A minibinder against a MalT-like TPR domain from Penicillium

The surface covered by this binder was mostly helical, with small and hydrophobic side chains lying among charged ones. It belonged to a MalT-like TPR region domain-containing protein from Penicillium, and the sequence used may be just one domain of that protein. All structures and binding outcomes here were computational predictions, not measured results.

The target sequence: MGNIMLQKGCYDQALSLHKEALATYCETMGPDHLTSSDSWNKLGCILSMPKFADQHIGEAEQCLREALRIVQLPANSGNYISGVLTARIWWRLSGILGTCEESQTMQANALEYLEARIGHKVPFEDVGKAFEDLVFYWSR

The 69-residue starting binder: MTRREVLKELFEYQKRLVAEGKMPSPLEEGGLSPEPIAMFLDAKDLGAWAKVLPPEALEEARRIIAKYR

Modelled complex:
Amino acid sequence: MGNIMLQKGCYDQALSLHKEALATYCETMGPDHLTSSDSWNKLGCILSMPKFADQHIGEAEQCLREALRIVQLPANSGNYISGVLTARIWWRLSGILGTCEESQTMQANALEYLEARIGHKVPFEDVGKAFEDLVFYWSR
Amino acid sequence: MTRREVLKELFEYQKRLVAEGKMPSPLEEGGLSPEPIAMFLDAKDLGAWAKVLPPEALEEARRIIAKYR
């Protein structure tokens, strides 16, 4: 994803434009394409930001779960980037689902992936940044 | 053309360029994310696309975006 422009008074417009681009892109690439998963993840992350979360956290969860569904499809499991995308989605979902067993499992799996990938444990407060450092800057 | 129609044409063009090996996939190193261009379309600006497209592809992308009203 390119950067979301964060300007004074532009957050709602940026959200609407991102949704339009996502819908159009899914039509173009197909709803199950791995690139579409990345687009759903970006929207979910935006909706989970403090600016939007009070009104949109349910939608944020739906977006992140759609991203997860796609990245876990068998057709997408052979792509080398699928592992990091999956773990990154798990981390973000665990951050919005609270402390339920599903959330704890997602968090544990995300941390396991991250530690295996970078070779050492990461302080909890740095995990989000560590995942962002593992993806290409366009996906961030 | 409407915003959605122009976006679709641009994304179809990107898809062709990737399929032809003329640019990397959005998921590869150097790839171009599609979502930001929706934010710049009102200004008829390609944003990050202008920085990574080869010259002939840039000209075609500009032609497509010029259709937006």

The binder's first helix lay along the target from Leu17 to Met29, with salt bridges to target Glu20 and Glu27. A binder loop crossed target Leu34, Thr35 and Asp38 and reached Phe136 and Trp138. The second helix settled against target Ala14, Leu17, His18 and Tyr25. At each step, a script made substitutions in the best design so far, called the parent sequence, and the variant was compared with that parent.

The first step was V6A, at a valine in the binder's first helix that had no steady contact with the target. Given V6A, the model expected greatly diminished binding, and it could not place the binder with confidence. The contacts did not explain this, though the valine may have supported the binder's own fold. The parent sequence stayed.

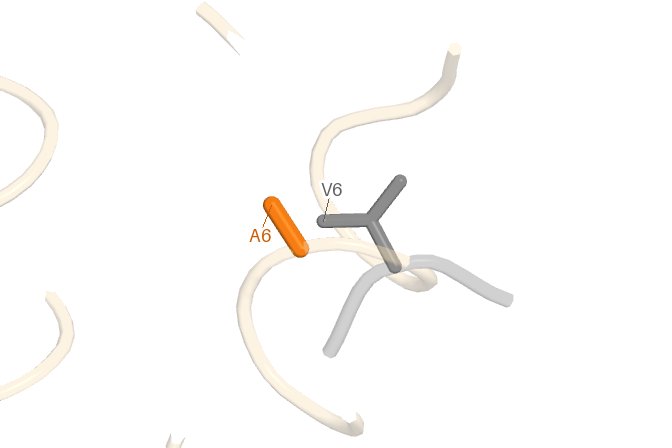
V6A, with no target residue near enough to draw; close-ups show the old side chain in gray, the new one in orange and target residues in blue. Only one of the repeated predictions is pictured each time, with dashes for its possible hydrogen bonds; the text goes by what most predictions agree on, which may be fewer bonds.

Next came F40L, at a phenylalanine in the second helix that also lacked a steady target contact. Predicted affinity was raised substantially, and the variant became the parent sequence. Leu40 stayed off the target too, but the interface shifted. Binder Lys8, Leu27 and Pro34 gained contacts with target Thr28, Tyr137 and Thr35, respectively, while binder Arg3, Phe11 and Lys15 each gave up a contact. The smaller side chain perhaps changed how the binder's helices sat together.

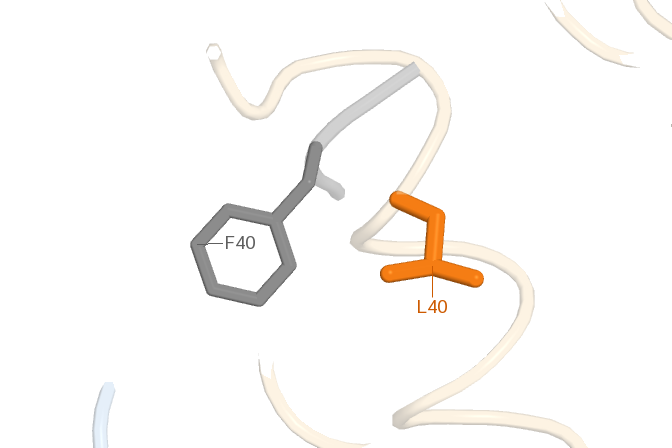
F40L, with no target residue near enough to draw.

E35Q changed a second-helix glutamate that rested against target His18, hydrogen bonded to Ser39 and formed a salt bridge with Lys42. The variant's affinity was estimated to be far lower than the parent's, with no reliable bound arrangement, and it was dropped. Glutamine keeps roughly the shape of glutamate without the charge, which suggested that this parent relied on the salt bridge.

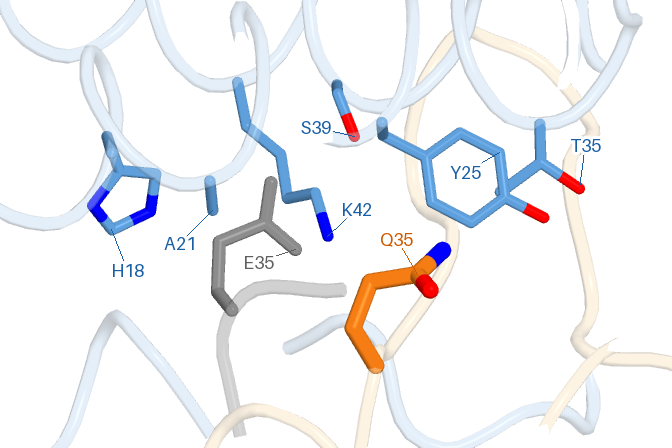
E35Q beside target His18, Ser39 and Lys42.

S33T+P34W+E35V altered the entry to the second helix. Binder Ser33 had hydrogen bonded to target Lys42 and touched Ser139, Pro34 had leaned on Tyr25 and Thr35, and Glu35 had the contacts just described. The short version was that much worse binding was predicted. No dependable complex emerged, and the parent was retained. Tryptophan may have crowded the proline's site, and valine could not pair with a lysine, but the effects were inseparable.

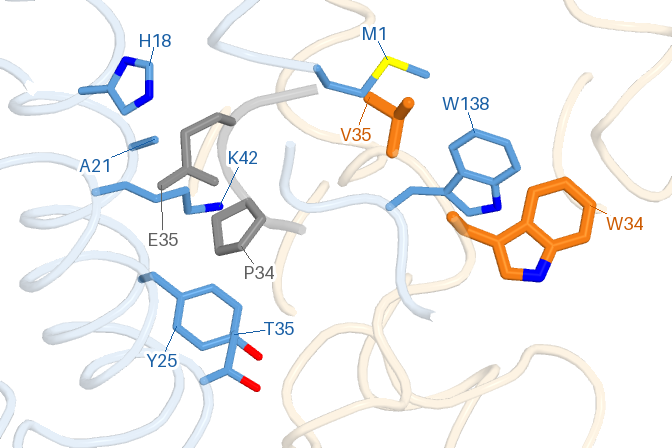
P34W and E35V among target His18, Tyr25, Thr35 and Lys42.

R4M+F11E+Q14L changed the first helix, where binder Arg4 paired with target Glu27, Phe11 covered Thr24, Tyr25 and Thr28, and Gln14 grazed Tyr25. With these substitutions the model expected sharply diminished binding and left the binder's position unresolved. The set was discarded. Losing a salt bridge and putting a charge where an aromatic ring had packed were both plausible causes.

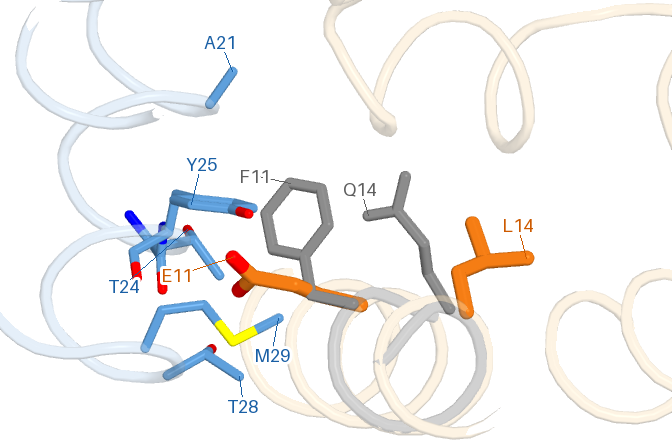
F11E and Q14L near target Thr24, Tyr25 and Thr28.

E35S returned to the binder glutamate that engaged target His18, Ser39 and Lys42. Relative to the parent sequence, modelled affinity was lowered a great deal, and no convincing pose was found. Serine presumably removed the charge pairing without supplying much packing in exchange. Glu35 remained.

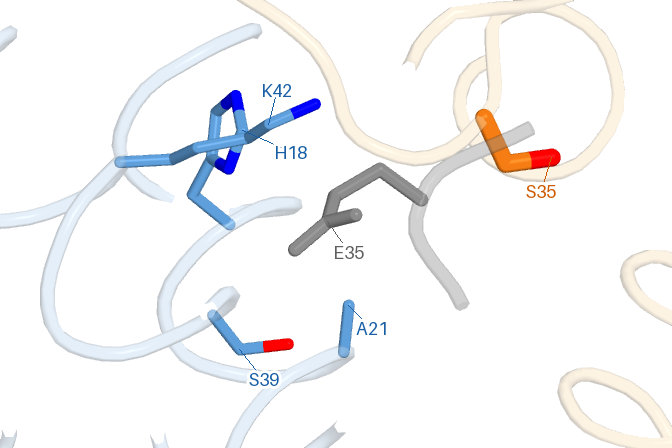
E35S with target His18, Ala21, Ser39 and Lys42.

R3K+F11Y+E35M combined a change at that same glutamate with two conservative swaps. Binder Arg3 had formed a salt bridge with target Glu20, and Phe11 had lain over Thr24, Tyr25 and Thr28. Estimated affinity fell far below the parent's, and the binding geometry was uncertain. Losing the glutamate might have been enough, so this rejected variant said little about Lys3 or Tyr11.

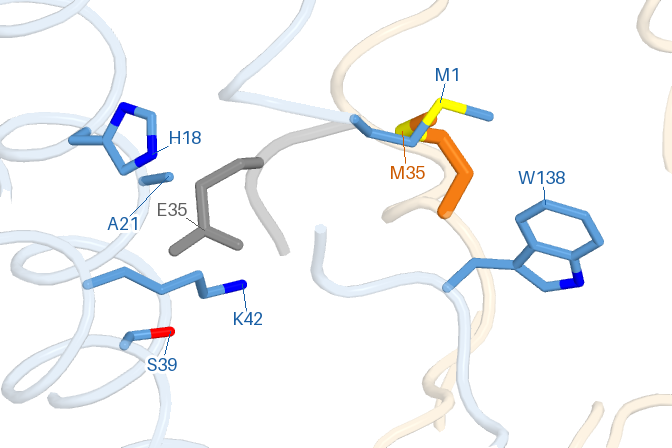
E35M facing target His18, Ser39 and Lys42.

G31R replaced a binder loop glycine whose backbone hydrogen bonded to the backbone of target Trp138. The forecast was for much worse binding, without a trustworthy pose, so the glycine stayed. Glycine can adopt backbone angles that other residues find costly, and arginine may have distorted the loop or simply lacked room.

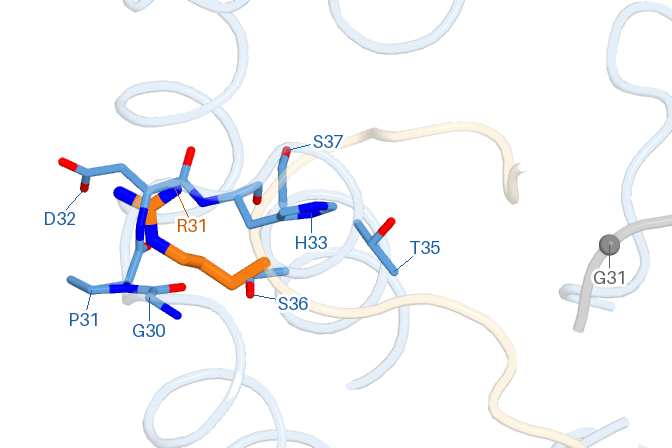
G31R near target Asp32, His33, Thr35 and Ser36.

L7K+L27A+S33N touched both the first helix and the loop. Binder Leu7 had sat against target Glu20 and Thr24, Leu27 against Leu34, Thr35, Asp38 and Tyr137, and Ser33 against Lys42 and Ser139. Given this set, the model expected heavily diminished binding and settled on no clear complex. The parent stood. Removing both leucines probably cost nonpolar packing, although no substitution was tested alone.

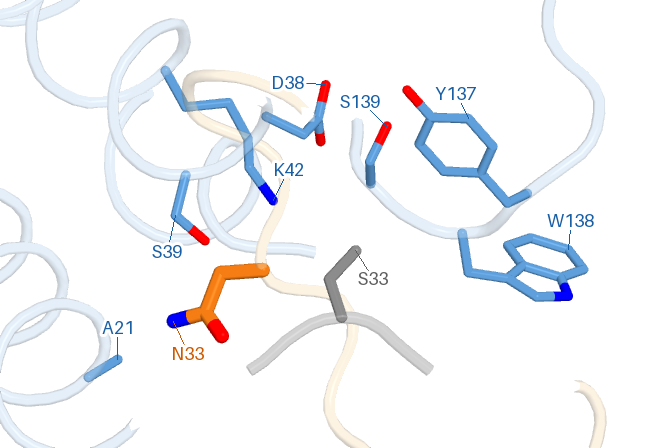
S33N with target Asp38, Lys42, Trp138 and Ser139.

Then came P36Q, at a proline early in the second helix that only brushed target Trp138. Computed affinity was raised, and the variant, carrying F40L+P36Q, became the parent sequence. Gln36 likewise just brushed Trp138, and binder Ser33 lost its hydrogen bond to target Lys42. The contacts therefore offered no explanation, though releasing the proline's backbone constraint may have helped the helix settle.

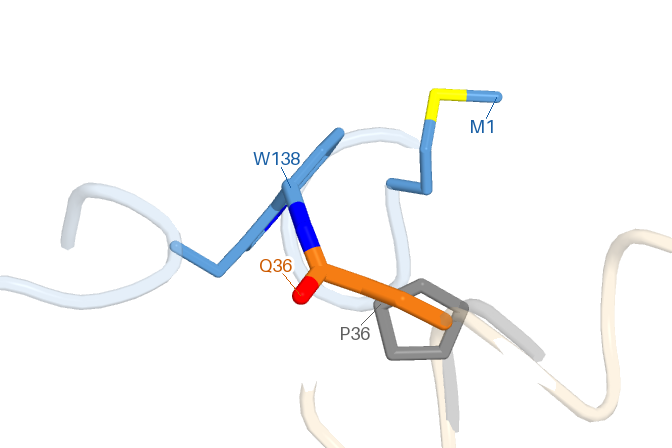
P36Q near target Met1 and Trp138.

R4N replaced the binder arginine that formed a salt bridge with target Glu27. This variant's affinity was estimated to be far below the parent's, and the model could not dock it confidently. Asparagine is short and neutral, so the lost charge pair probably contributed. Arg4 was kept.

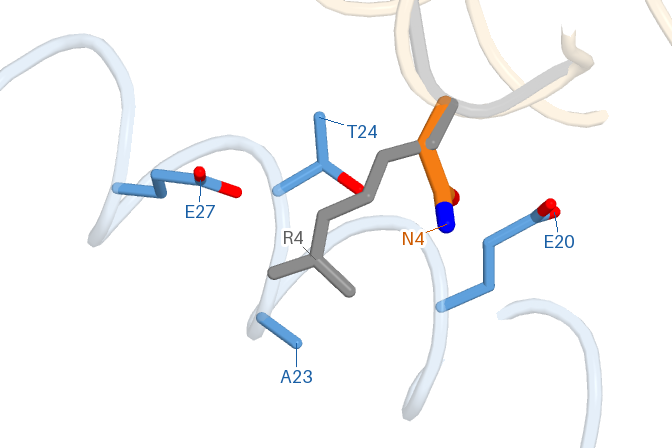
R4N beside target Glu20, Thr24 and Glu27.

K15R changed a first-helix lysine that lay against target Met29. In short, predicted binding was about the same, and the parent sequence was left as it was. Arg15 touched Met29 too, presumably because either long side chain could offer its hydrocarbon stem to the methionine.

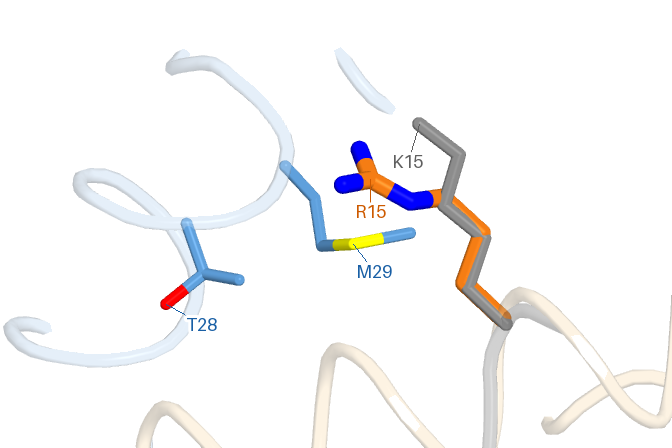
K15R with target Thr28 and Met29.

K15R+E28R+E35Y paired that swap with two others. Binder Lys15 touched target Met29, Glu28 in the loop skimmed Tyr137, and Glu35 still engaged His18, Ser39 and Lys42. Here the model expected improved binding, and all three substitutions entered the parent sequence.

Arg15 stayed on target Met29. Arg28 packed against and hydrogen bonded to target Tyr80, and also hydrogen bonded to the backbone of Arg140. Tyr35 gave up the glutamate's polar links and lay against target Leu17 and His18. Elsewhere, binder Glu29 gained a backbone hydrogen bond with target Ser139 and Pro34 reached Ala21, while Leu27 lost touch with Thr35 and Ile81. The salt bridge at binder position 35 was thus replaceable, perhaps by aromatic packing, the new loop anchor or both. K15R alone had changed little, but the other two were never separated.

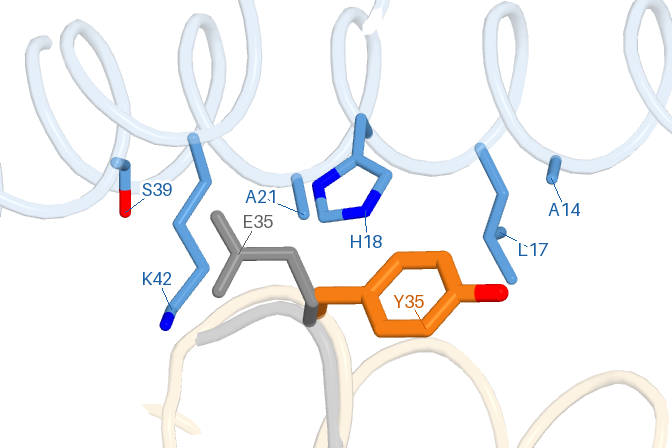
E35Y among target Leu17, His18, Ser39 and Lys42.

K8L replaced a first-helix lysine that made only glancing contact with target Thr24, Glu27 and Thr28. Modelled affinity was lowered steeply, no credible pose remained, and the lysine was retained. Such light contacts hardly explained the result, although a positive charge near target Glu27 may have been useful.

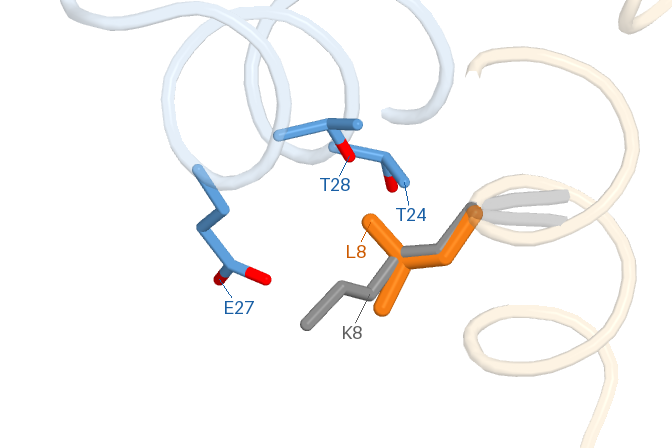
K8L near target Thr24, Glu27 and Thr28.

R4S+E29K+Y35T spanned the interface. Binder Arg4 had paired with target Glu27, Glu29 had touched Phe136 and bonded through its backbone to Ser139, and Tyr35 had covered Leu17 and His18. Affinity was estimated to be lower than the parent's, and the variant was set aside.

It did keep a bound pose, so the Arg4 salt bridge was not indispensable. Ser4 merely grazed target Thr24, and Lys29 grazed Phe136, Trp138 and Arg140. Thr35 still touched target Leu17 and His18 and added a hydrogen bond to His18. Binder Leu27 regained target Thr35, but Arg28 lost its packing on Tyr80 and its bond to Arg140. A looser loop and the missing salt bridge plausibly outweighed the gains.

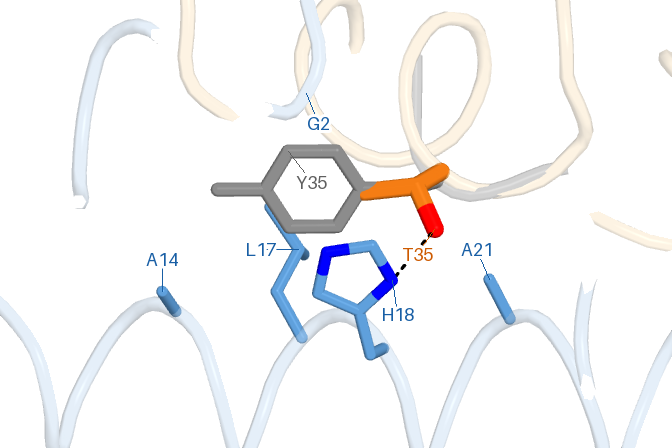
Y35T with target Ala14, Leu17, His18 and Ala21.

L27K+Y35H+D42R changed binder Leu27, which rested on target Leu34 and Asp38, Tyr35, which rested on Leu17 and His18, and Asp42, which scarcely reached Leu17. The prediction came down to much worse binding, with no well-defined complex, and the parent was kept. More polar side chains at two packing positions may have been responsible, but the charge reversal at binder position 42 could not be excluded.

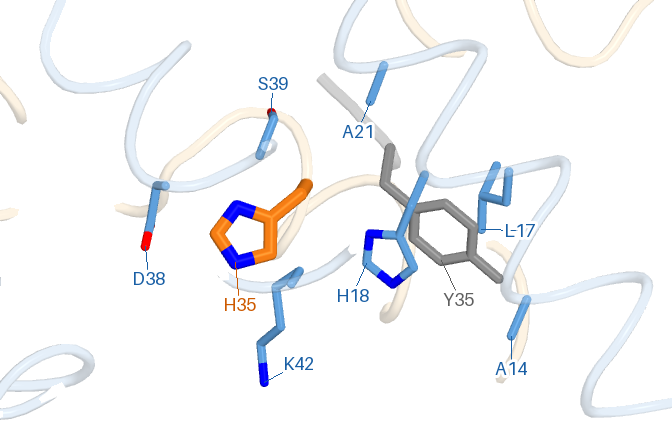
Y35H beside target Leu17, His18 and Ala21.

The best design overall carried K15R+E28R+E35Y+P36Q+F40L. It had a confidently modelled interface and was predicted to bind far better than the starting binder.

Its sequence: MTRREVLKELFEYQRRLVAEGKMPSPLREGGLSPYQIAMLLDAKDLGAWAKVLPPEALEEARRIIAKYR

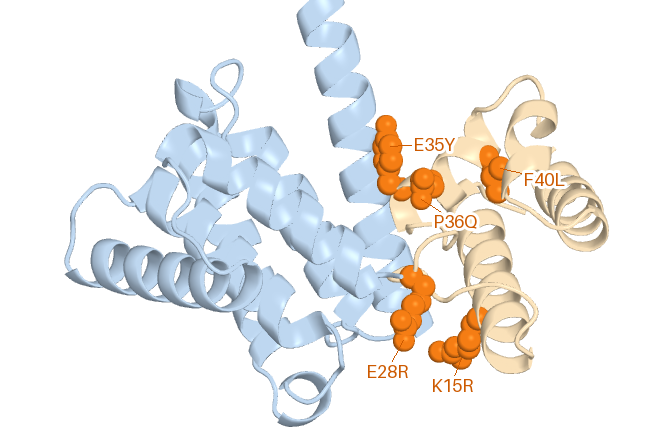
The final complex, with the target in pale blue, the binder in pale orange and side chains that differ from the start as orange spheres.

Along the binder's first helix, the predictions favored Arg3 and Arg4 opposite target Glu20 and Glu27, Lys8 nearby, and nonpolar Leu7 and Phe11 over the patch around target Thr24. Either lysine or arginine at position 15 suited target Met29. In the loop, they favored Leu27 against target Leu34, Arg28 reaching Tyr80 and Arg140, Glu29 by Phe136 and Ser139, and glycine at position 31. In the second helix, they favored Pro34 against target Tyr25, with position 35 holding either a glutamate for target Lys42 or, in the best design and alongside Arg28, a tyrosine for Leu17 and His18. Several of these preferences rested only on combined substitutions or modelled contacts.

The predictions argued against neutralizing binder positions 4 and 8, putting charges in place of Leu7, Phe11 or Leu27, and exchanging Glu35 for glutamine or serine alone. They also favored Val6, Gln36 and Leu40, a reminder that residues with little or no target contact could still strongly shape computed binding.